Designing a minibinder against a dual specificity phosphatase

A phenylalanine on one helix of the target offers its ring to a binder, with isoleucine, methionine and leucine side chains nearby. The target is a dual specificity phosphatase catalytic domain-containing protein from Neopterygii, and the sequence used may be just one domain of it.

Target sequence: MGNGVNKVLPGLYLGNFKDARDREQLARHNITHILSIHDSAAPLLQEMTYLCIPAADLPTQNLTQYFKESISFMHESRLKGEGCLVHCTGHG

Starting minibinder, 90 residues: MEIELPFDDEYVLILRREGSGRYRIYVYRKDGDKRELINSVVVSKKLLMIVAAYYAAVSDNPENKKLFEKLLKEIEKEEEKEAKKKKKKQ

Predicted starting complex, target first:
Amino acid sequence: MGNGVNKVLPGLYLGNFKDARDREQLARHNITHILSIHDSAAPLLQEMTYLCIPAADLPTQNLTQYFKESISFMHESRLKGEGCLVHCTGHG
Amino acid sequence: MEIELPFDDEYVLILRREGSGRYRIYVYRKDGDKRELINSVVVSKKLLMIVAAYYAAVSDNPENKKLFEKLLKEIEKEEEKEAKKKKKKQ
């Protein structure tokens, strides 16, 4: 698929690290929440609300411990009528 | 592997394994009795699991919990196969 975010629900998008830094694209889709999933995840843009999950090469069982927190985070933005971007490590 | 996760009366996901560690999410929007493919994206295991978990948790479909558990089991099998390959290739 091409560059840019990929809508999977109203208000929920998937993308890569480039998308997570692209202020114009984030604004265009009204994205206010960024869920970052990688071992060095950290907030980058001041105006965004972040959830950072250190889940690089975790087995499936260990990743499940973050599901409840992730679900709440993604749902919070949708309840506000805003968007959430979910992305993993960088240059994929 | 191919798993269908309805979300509501407007959206359904179809999840398909494309290769080792690669999965495809198909997003369909329902229009009456028809459905229209609106997006298809290749994702990592991690992104697949998070999106599927969200769909299962907030959807109205009672079967989605079962389907999500089936998805997790299939991914664990894939991880075990990959781990064995790495040890052998040593």

That phenylalanine is Phe67. The binder's first helix lies across it and its neighbours, the binder's strands meet target residues Asn6 to Pro10, and its second helix reaches target Pro59 and Thr60. Each trial makes one or more replacements in the best design so far, called the reference. All structures and all gains or losses in binding are computed, and none has been checked by measurement.

What does I50N + V58H, in the binder's first helix, do? It gives a much poorer predicted binder. In the reference, Ile50 sits among target Ile37, Phe67 and Met74, while Val58 touches target His75. The variant cannot be placed reliably, so its contacts are unknown. A polar amide probably suits the oily surroundings of position 50 badly, but the two replacements are not tested separately.

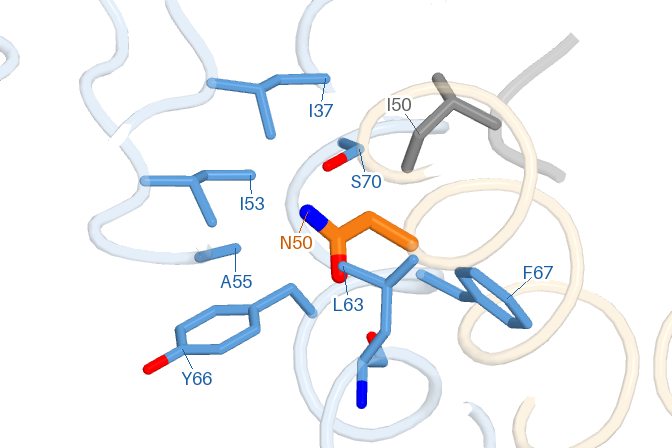
I50N near target Ile37, Leu63 and Phe67, with the variant laid onto the earlier pose, the old side chain gray, the new one orange and target residues blue. Throughout, dashed lines are the polar contacts of just the one model drawn; the discussion ignores those that don't recur across predictions.

How does L47F, in the same helix, fare? The variant is a far poorer predicted binder. Phe47 keeps the leucine's contacts with target Val86, His87 and Cys88 and adds Ile37, but binder Tyr54 loses target Ile71 amid other changes. The rigid ring may fit only by disturbing the packing along the helix.

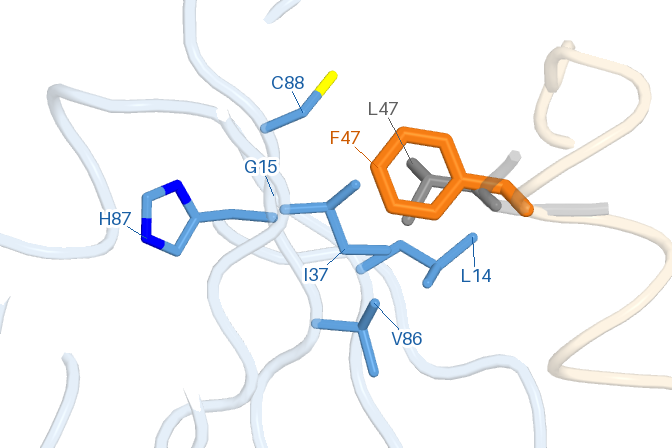
L47F with target Ile37, Val86, His87 and Cys88.

What about V41Y, on the binder's fourth strand? This is a poorer predicted binder. Valine touches only target Asn6, whereas tyrosine also reaches Leu14 and Gly15 and hydrogen bonds to Gly4, Asn6 and Leu14. However, the binder shifts: its Tyr11 leaves target Leu9 and Pro10, and its Asn39 loses a hydrogen bond to the backbone of target Lys7. The new contacts seem not to repay that displacement.

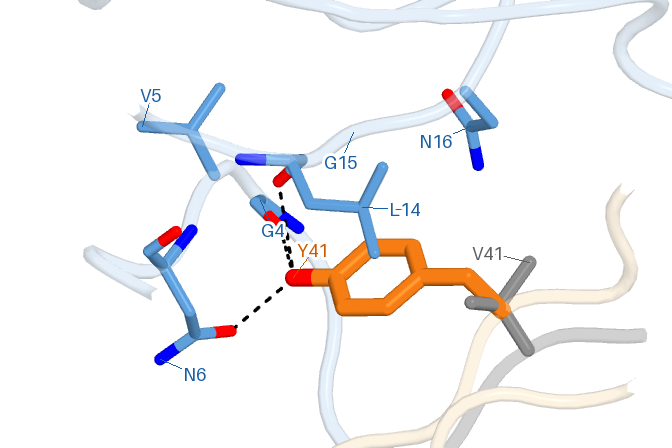
V41Y with target Gly4, Asn6, Leu14 and Gly15, the old binder laid onto the new pose.

Further along that strand, what follows from V43L? The result is a much poorer predicted binder. Valine only grazes target Leu14, and the longer leucine rests against it. Although that looks like a good hydrophobic match, binder Asn39 again loses its bond to target Lys7, and binder Tyr11 loses target Leu9. Crowding is possible, but the contacts do not clearly explain so large a drop.

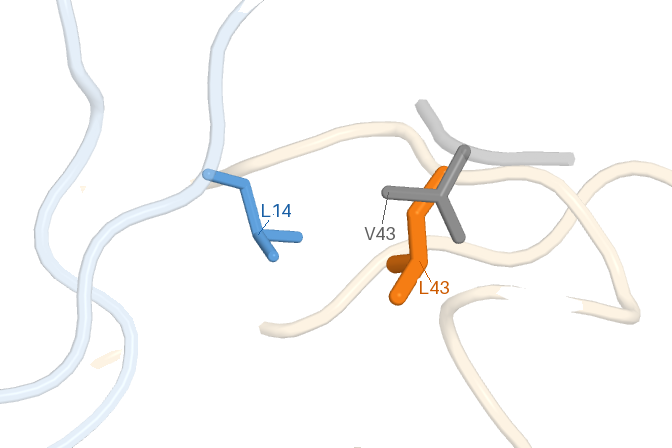
V43L beside target Leu14.

How does the binder's second helix respond to F68R + L72R? The variant is about as good a predicted binder as the reference, which is retained. Phe68 lies against target Phe67, which Arg68 merely brushes. Position 72 skims the target near Thr64 with either side chain. These positions appear peripheral enough to accept a charge.

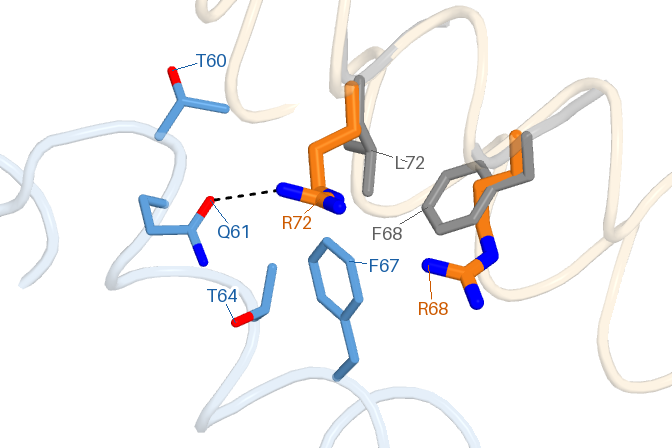
F68R + L72R with target Thr60, Gln61, Thr64 and Phe67.

Back in the first helix, what is the effect of M49N? It makes a poorer predicted binder. Methionine spans target Thr60, Leu63 and Phe67, while asparagine reaches only Phe67. A salt bridge appears between binder Lys46 and target Asp57, but it apparently cannot make up for losing a long, flexible, nonpolar side chain.

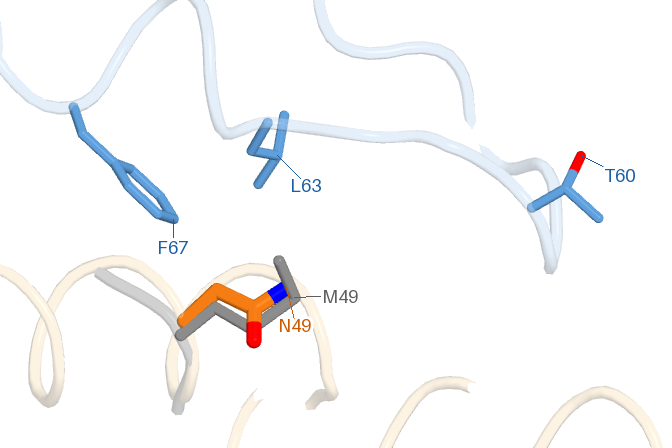
M49N with target Thr60, Leu63 and Phe67.

What happens with F7I, on the binder's first strand? The design becomes a poorer predicted binder. Both side chains touch target Leu9, yet with isoleucine, binder Tyr11 loses target Leu9 and Pro10, and binder Val27 loses target Val8. The broad ring may help hold the neighbouring strands against the target.

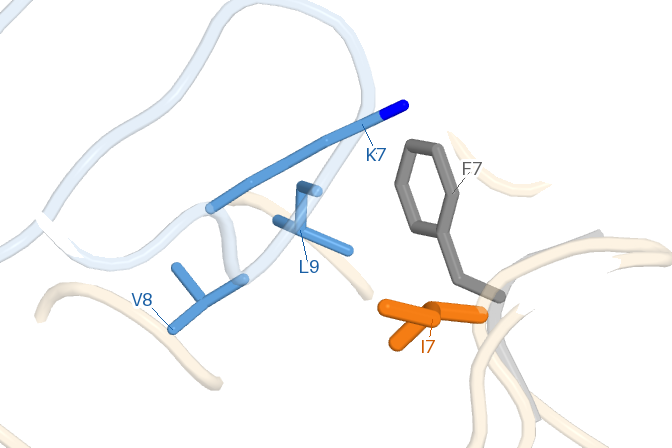
F7I with target Lys7, Val8 and Leu9, the old binder laid onto the new pose.

Where does E79S, in the second helix, leave the design? It is a poorer predicted binder. Glutamate rests against target Pro59 and Thr60 and hydrogen bonds to both the backbone and side chain of Thr60. Serine makes no lasting contact, presumably because it is too short, and binder Met49 loses Thr60 too.

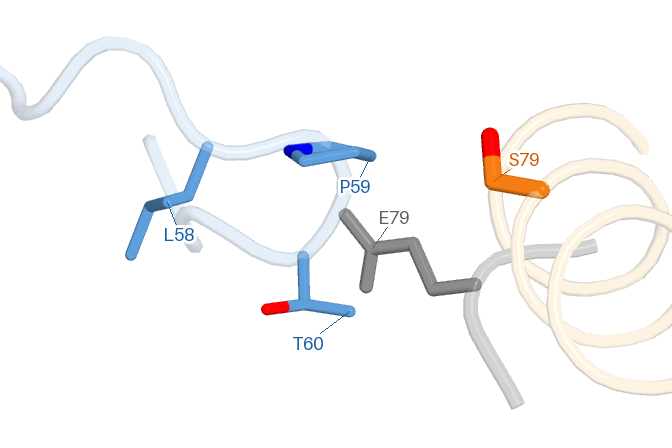
E79S with target Leu58, Pro59 and Thr60.

What does K46N do, near the start of the first helix? It yields a better predicted binder, which becomes the reference. Lysine touches target Ile37, Ala55, Ala56, Leu63 and Cys88 and hydrogen bonds to the backbone of both alanines. Asparagine keeps only Leu63, while elsewhere binder Tyr55 gains packing with target Val8. Contacts alone do not explain the gain. One possibility is that stripping water from a charged lysine in this largely nonpolar spot costs more than its contacts return.

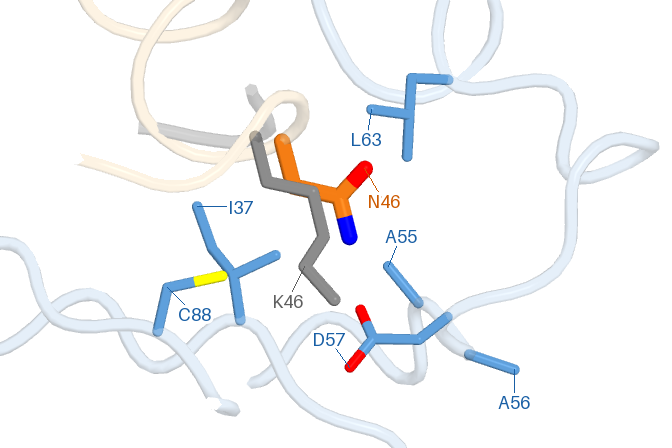
K46N with target Ile37, Ala55, Ala56, Leu63 and Cys88.

With Asn46 carried forward, how does V27L + Y54I, in the third strand and first helix, compare? It is a poorer predicted binder. Leu27 keeps target Val8 and adds Lys7. Ile54 keeps target Leu12, Ile71 and Met74 but gives up the tyrosine's contact with Leu9 and its hydrogen bonds to His75 and Arg78, and the binder moves. Losing those bonds is a plausible cause, though Leu27 may contribute.

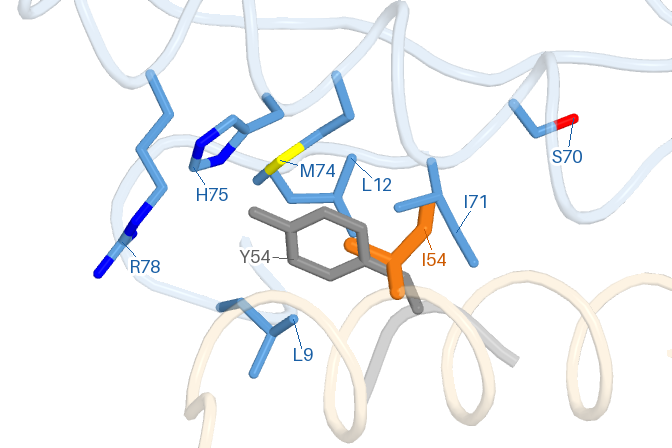
Y54I with target Leu12, Ile71, Met74, His75 and Arg78.

What comes of N39D + N46K, which puts an acid on the fourth strand and returns lysine to the first helix? The pair gives a far poorer predicted binder. Asp39 hydrogen bonds to target Asn6 but lacks the asparagine's bond to the Lys7 backbone. Lys46 regains target Ala55 and Ala56, and binder Glu79 regains its bonds to target Thr60, while binder Tyr55 loses target Val8. Lysine has already compared unfavorably with asparagine at position 46, and the aspartate may add to that cost.

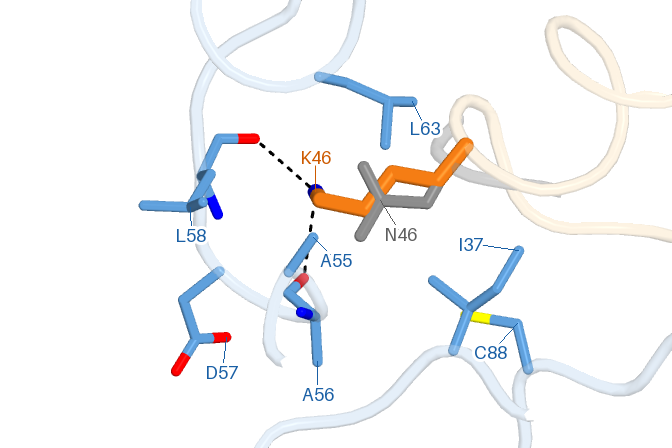
N46K with target Ala55, Ala56, Asp57 and Leu63.

How does the first strand take F7L? This variant is a much poorer predicted binder. Leucine still meets target Leu9, but the binder settles differently, its Tyr11 leaving target Leu9 and Pro10 and its Asn39 exchanging the bond to target Lys7 for one to Asn6. Together with F7I, this suggests that position 7 needs the ring's shape as well as its hydrophobicity.

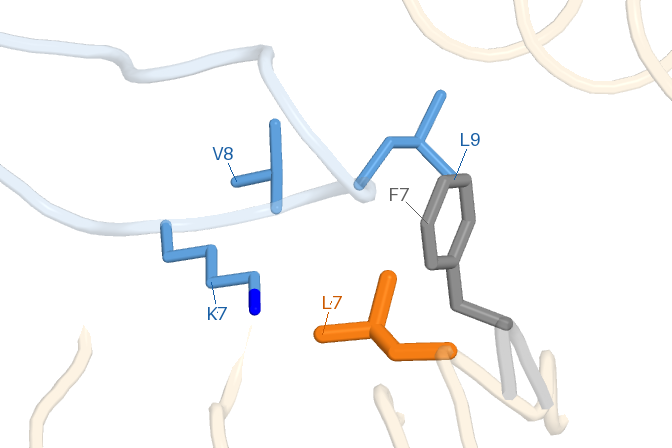
F7L with target Lys7, Val8 and Leu9, the old binder laid onto the new pose.

What results from V27Y + Y54D, in the third strand and first helix? The outcome is a poorer predicted binder. Tyr27 gives up the valine's contact with target Val8 and scarcely reaches Lys7. Asp54 forms a salt bridge with target Arg78 and still touches Leu9, Leu12 and Met74, but loses Ile71 and His75. A charge pair may be a weak substitute for the tyrosine's broad coverage, although either replacement could be responsible.

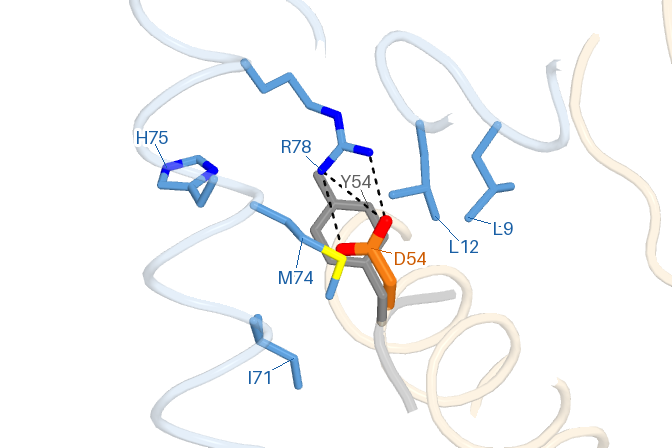
Y54D with target Leu9, Leu12, Met74 and Arg78.

And V42L, on the fourth strand? As a predicted binder it is essentially unchanged, so the reference stays. Neither valine nor leucine holds a contact with the target, which probably explains the tolerance. Binder Lys45 gains hydrogen bonds to the backbone of target Pro59 and Gln61, with no evident net benefit.

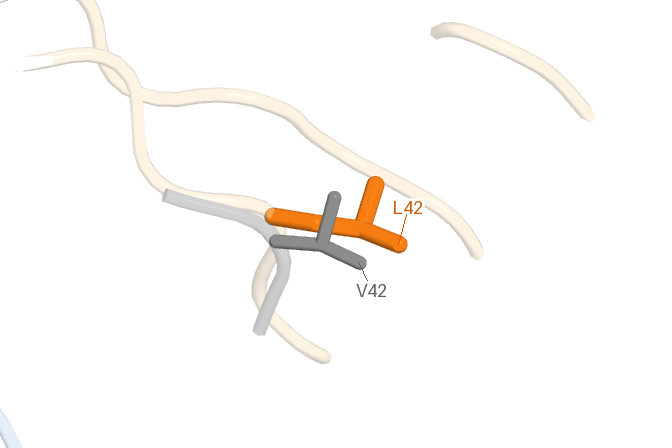
V42L, with no target residue near enough to be drawn.

What does S44M + V58M do, with one methionine in the loop before the first helix and one in the helix itself? It produces a better predicted binder and the new reference. Ser44 hardly touches target Cys88, whereas Met44 lies against target Asp57. Met58 keeps the valine's contact with target His75 and extends to Ile71. Binder Asn46 also gains a hydrogen bond to the backbone of target Ala56. The flexible side chains may seat both ends of the helix more fully, but neither can be credited alone.

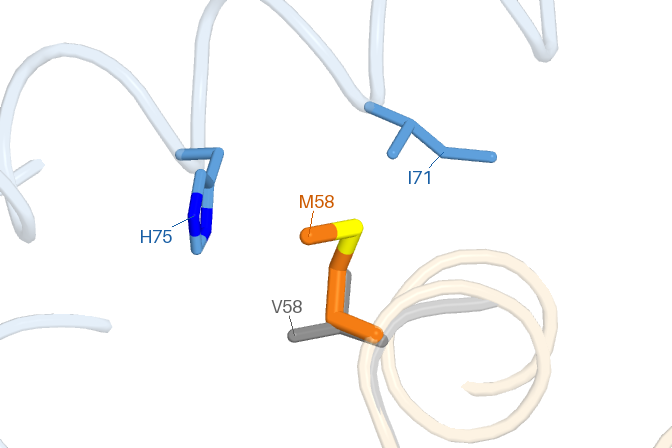
V58M with target Ile71 and His75.

With both methionines in place, how does N39Y, on the fourth strand, turn out? It is a poorer predicted binder. Asparagine touches target Asn6 and bonds to the Lys7 backbone, while tyrosine touches both and bonds to both backbones. Yet binder Val41 loses target Asn6, and binder Val51 loses target Val8. The larger ring seems to gain its contacts at the expense of other residues.

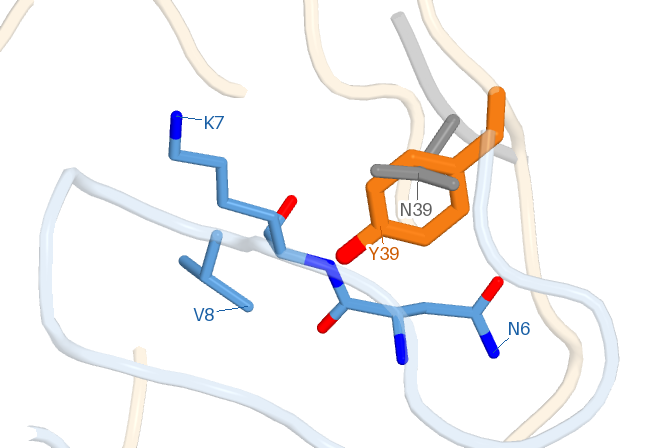
N39Y with target Asn6, Lys7 and Val8.

The best design overall carries S44M + K46N + V58M. It is a far better predicted binder than the starting design, and its interface is modelled with confidence.

Final sequence: MEIELPFDDEYVLILRREGSGRYRIYVYRKDGDKRELINSVVVMKNLLMIVAAYYAAMSDNPENKKLFEKLLKEIEKEEEKEAKKKKKKQ

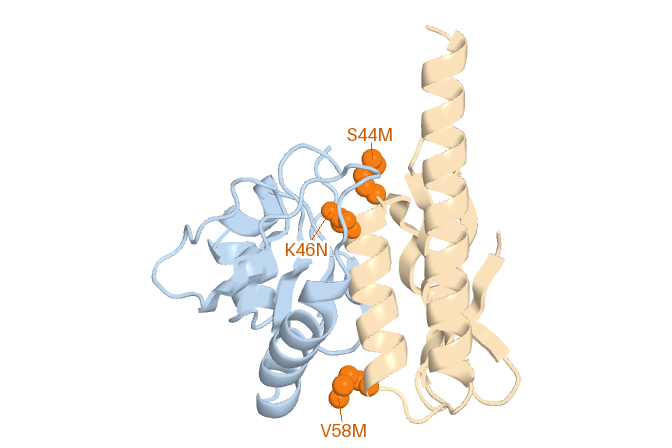
The whole final complex, with the target pale blue, the binder pale orange and the side chains of S44M + K46N + V58M as orange spheres.

For this target, the predictions favor a binder helix with a closely fitted nonpolar face. Binder Met49 and Ile50 cover target Leu63 and Phe67, and binder Leu47 meets target Val86 to Cys88. Tyrosine suits position 54, offering a ring for target Leu12, Ile71 and Met74 and hydrogen bonds for His75 and Arg78. Neutral asparagine is preferred to lysine at 46, and methionines at 44 and 58 are favored as a pair.

Around that helix, the predictions favor an aromatic ring at binder position 7 against target Leu9, asparagine at 39 for the backbone of target Lys7, and compact valines at 41, 43 and, less certainly, 27. Glutamate is preferred to serine at 79, although it touches only target Pro59 in the final design. Binder positions 42, 68 and 72 tolerate the replacements tried. The changes to avoid are short polar side chains in the middle of the nonpolar face and extra bulk at 39, 41, 43 or 47, where larger residues gain local contacts while predicted binding falls.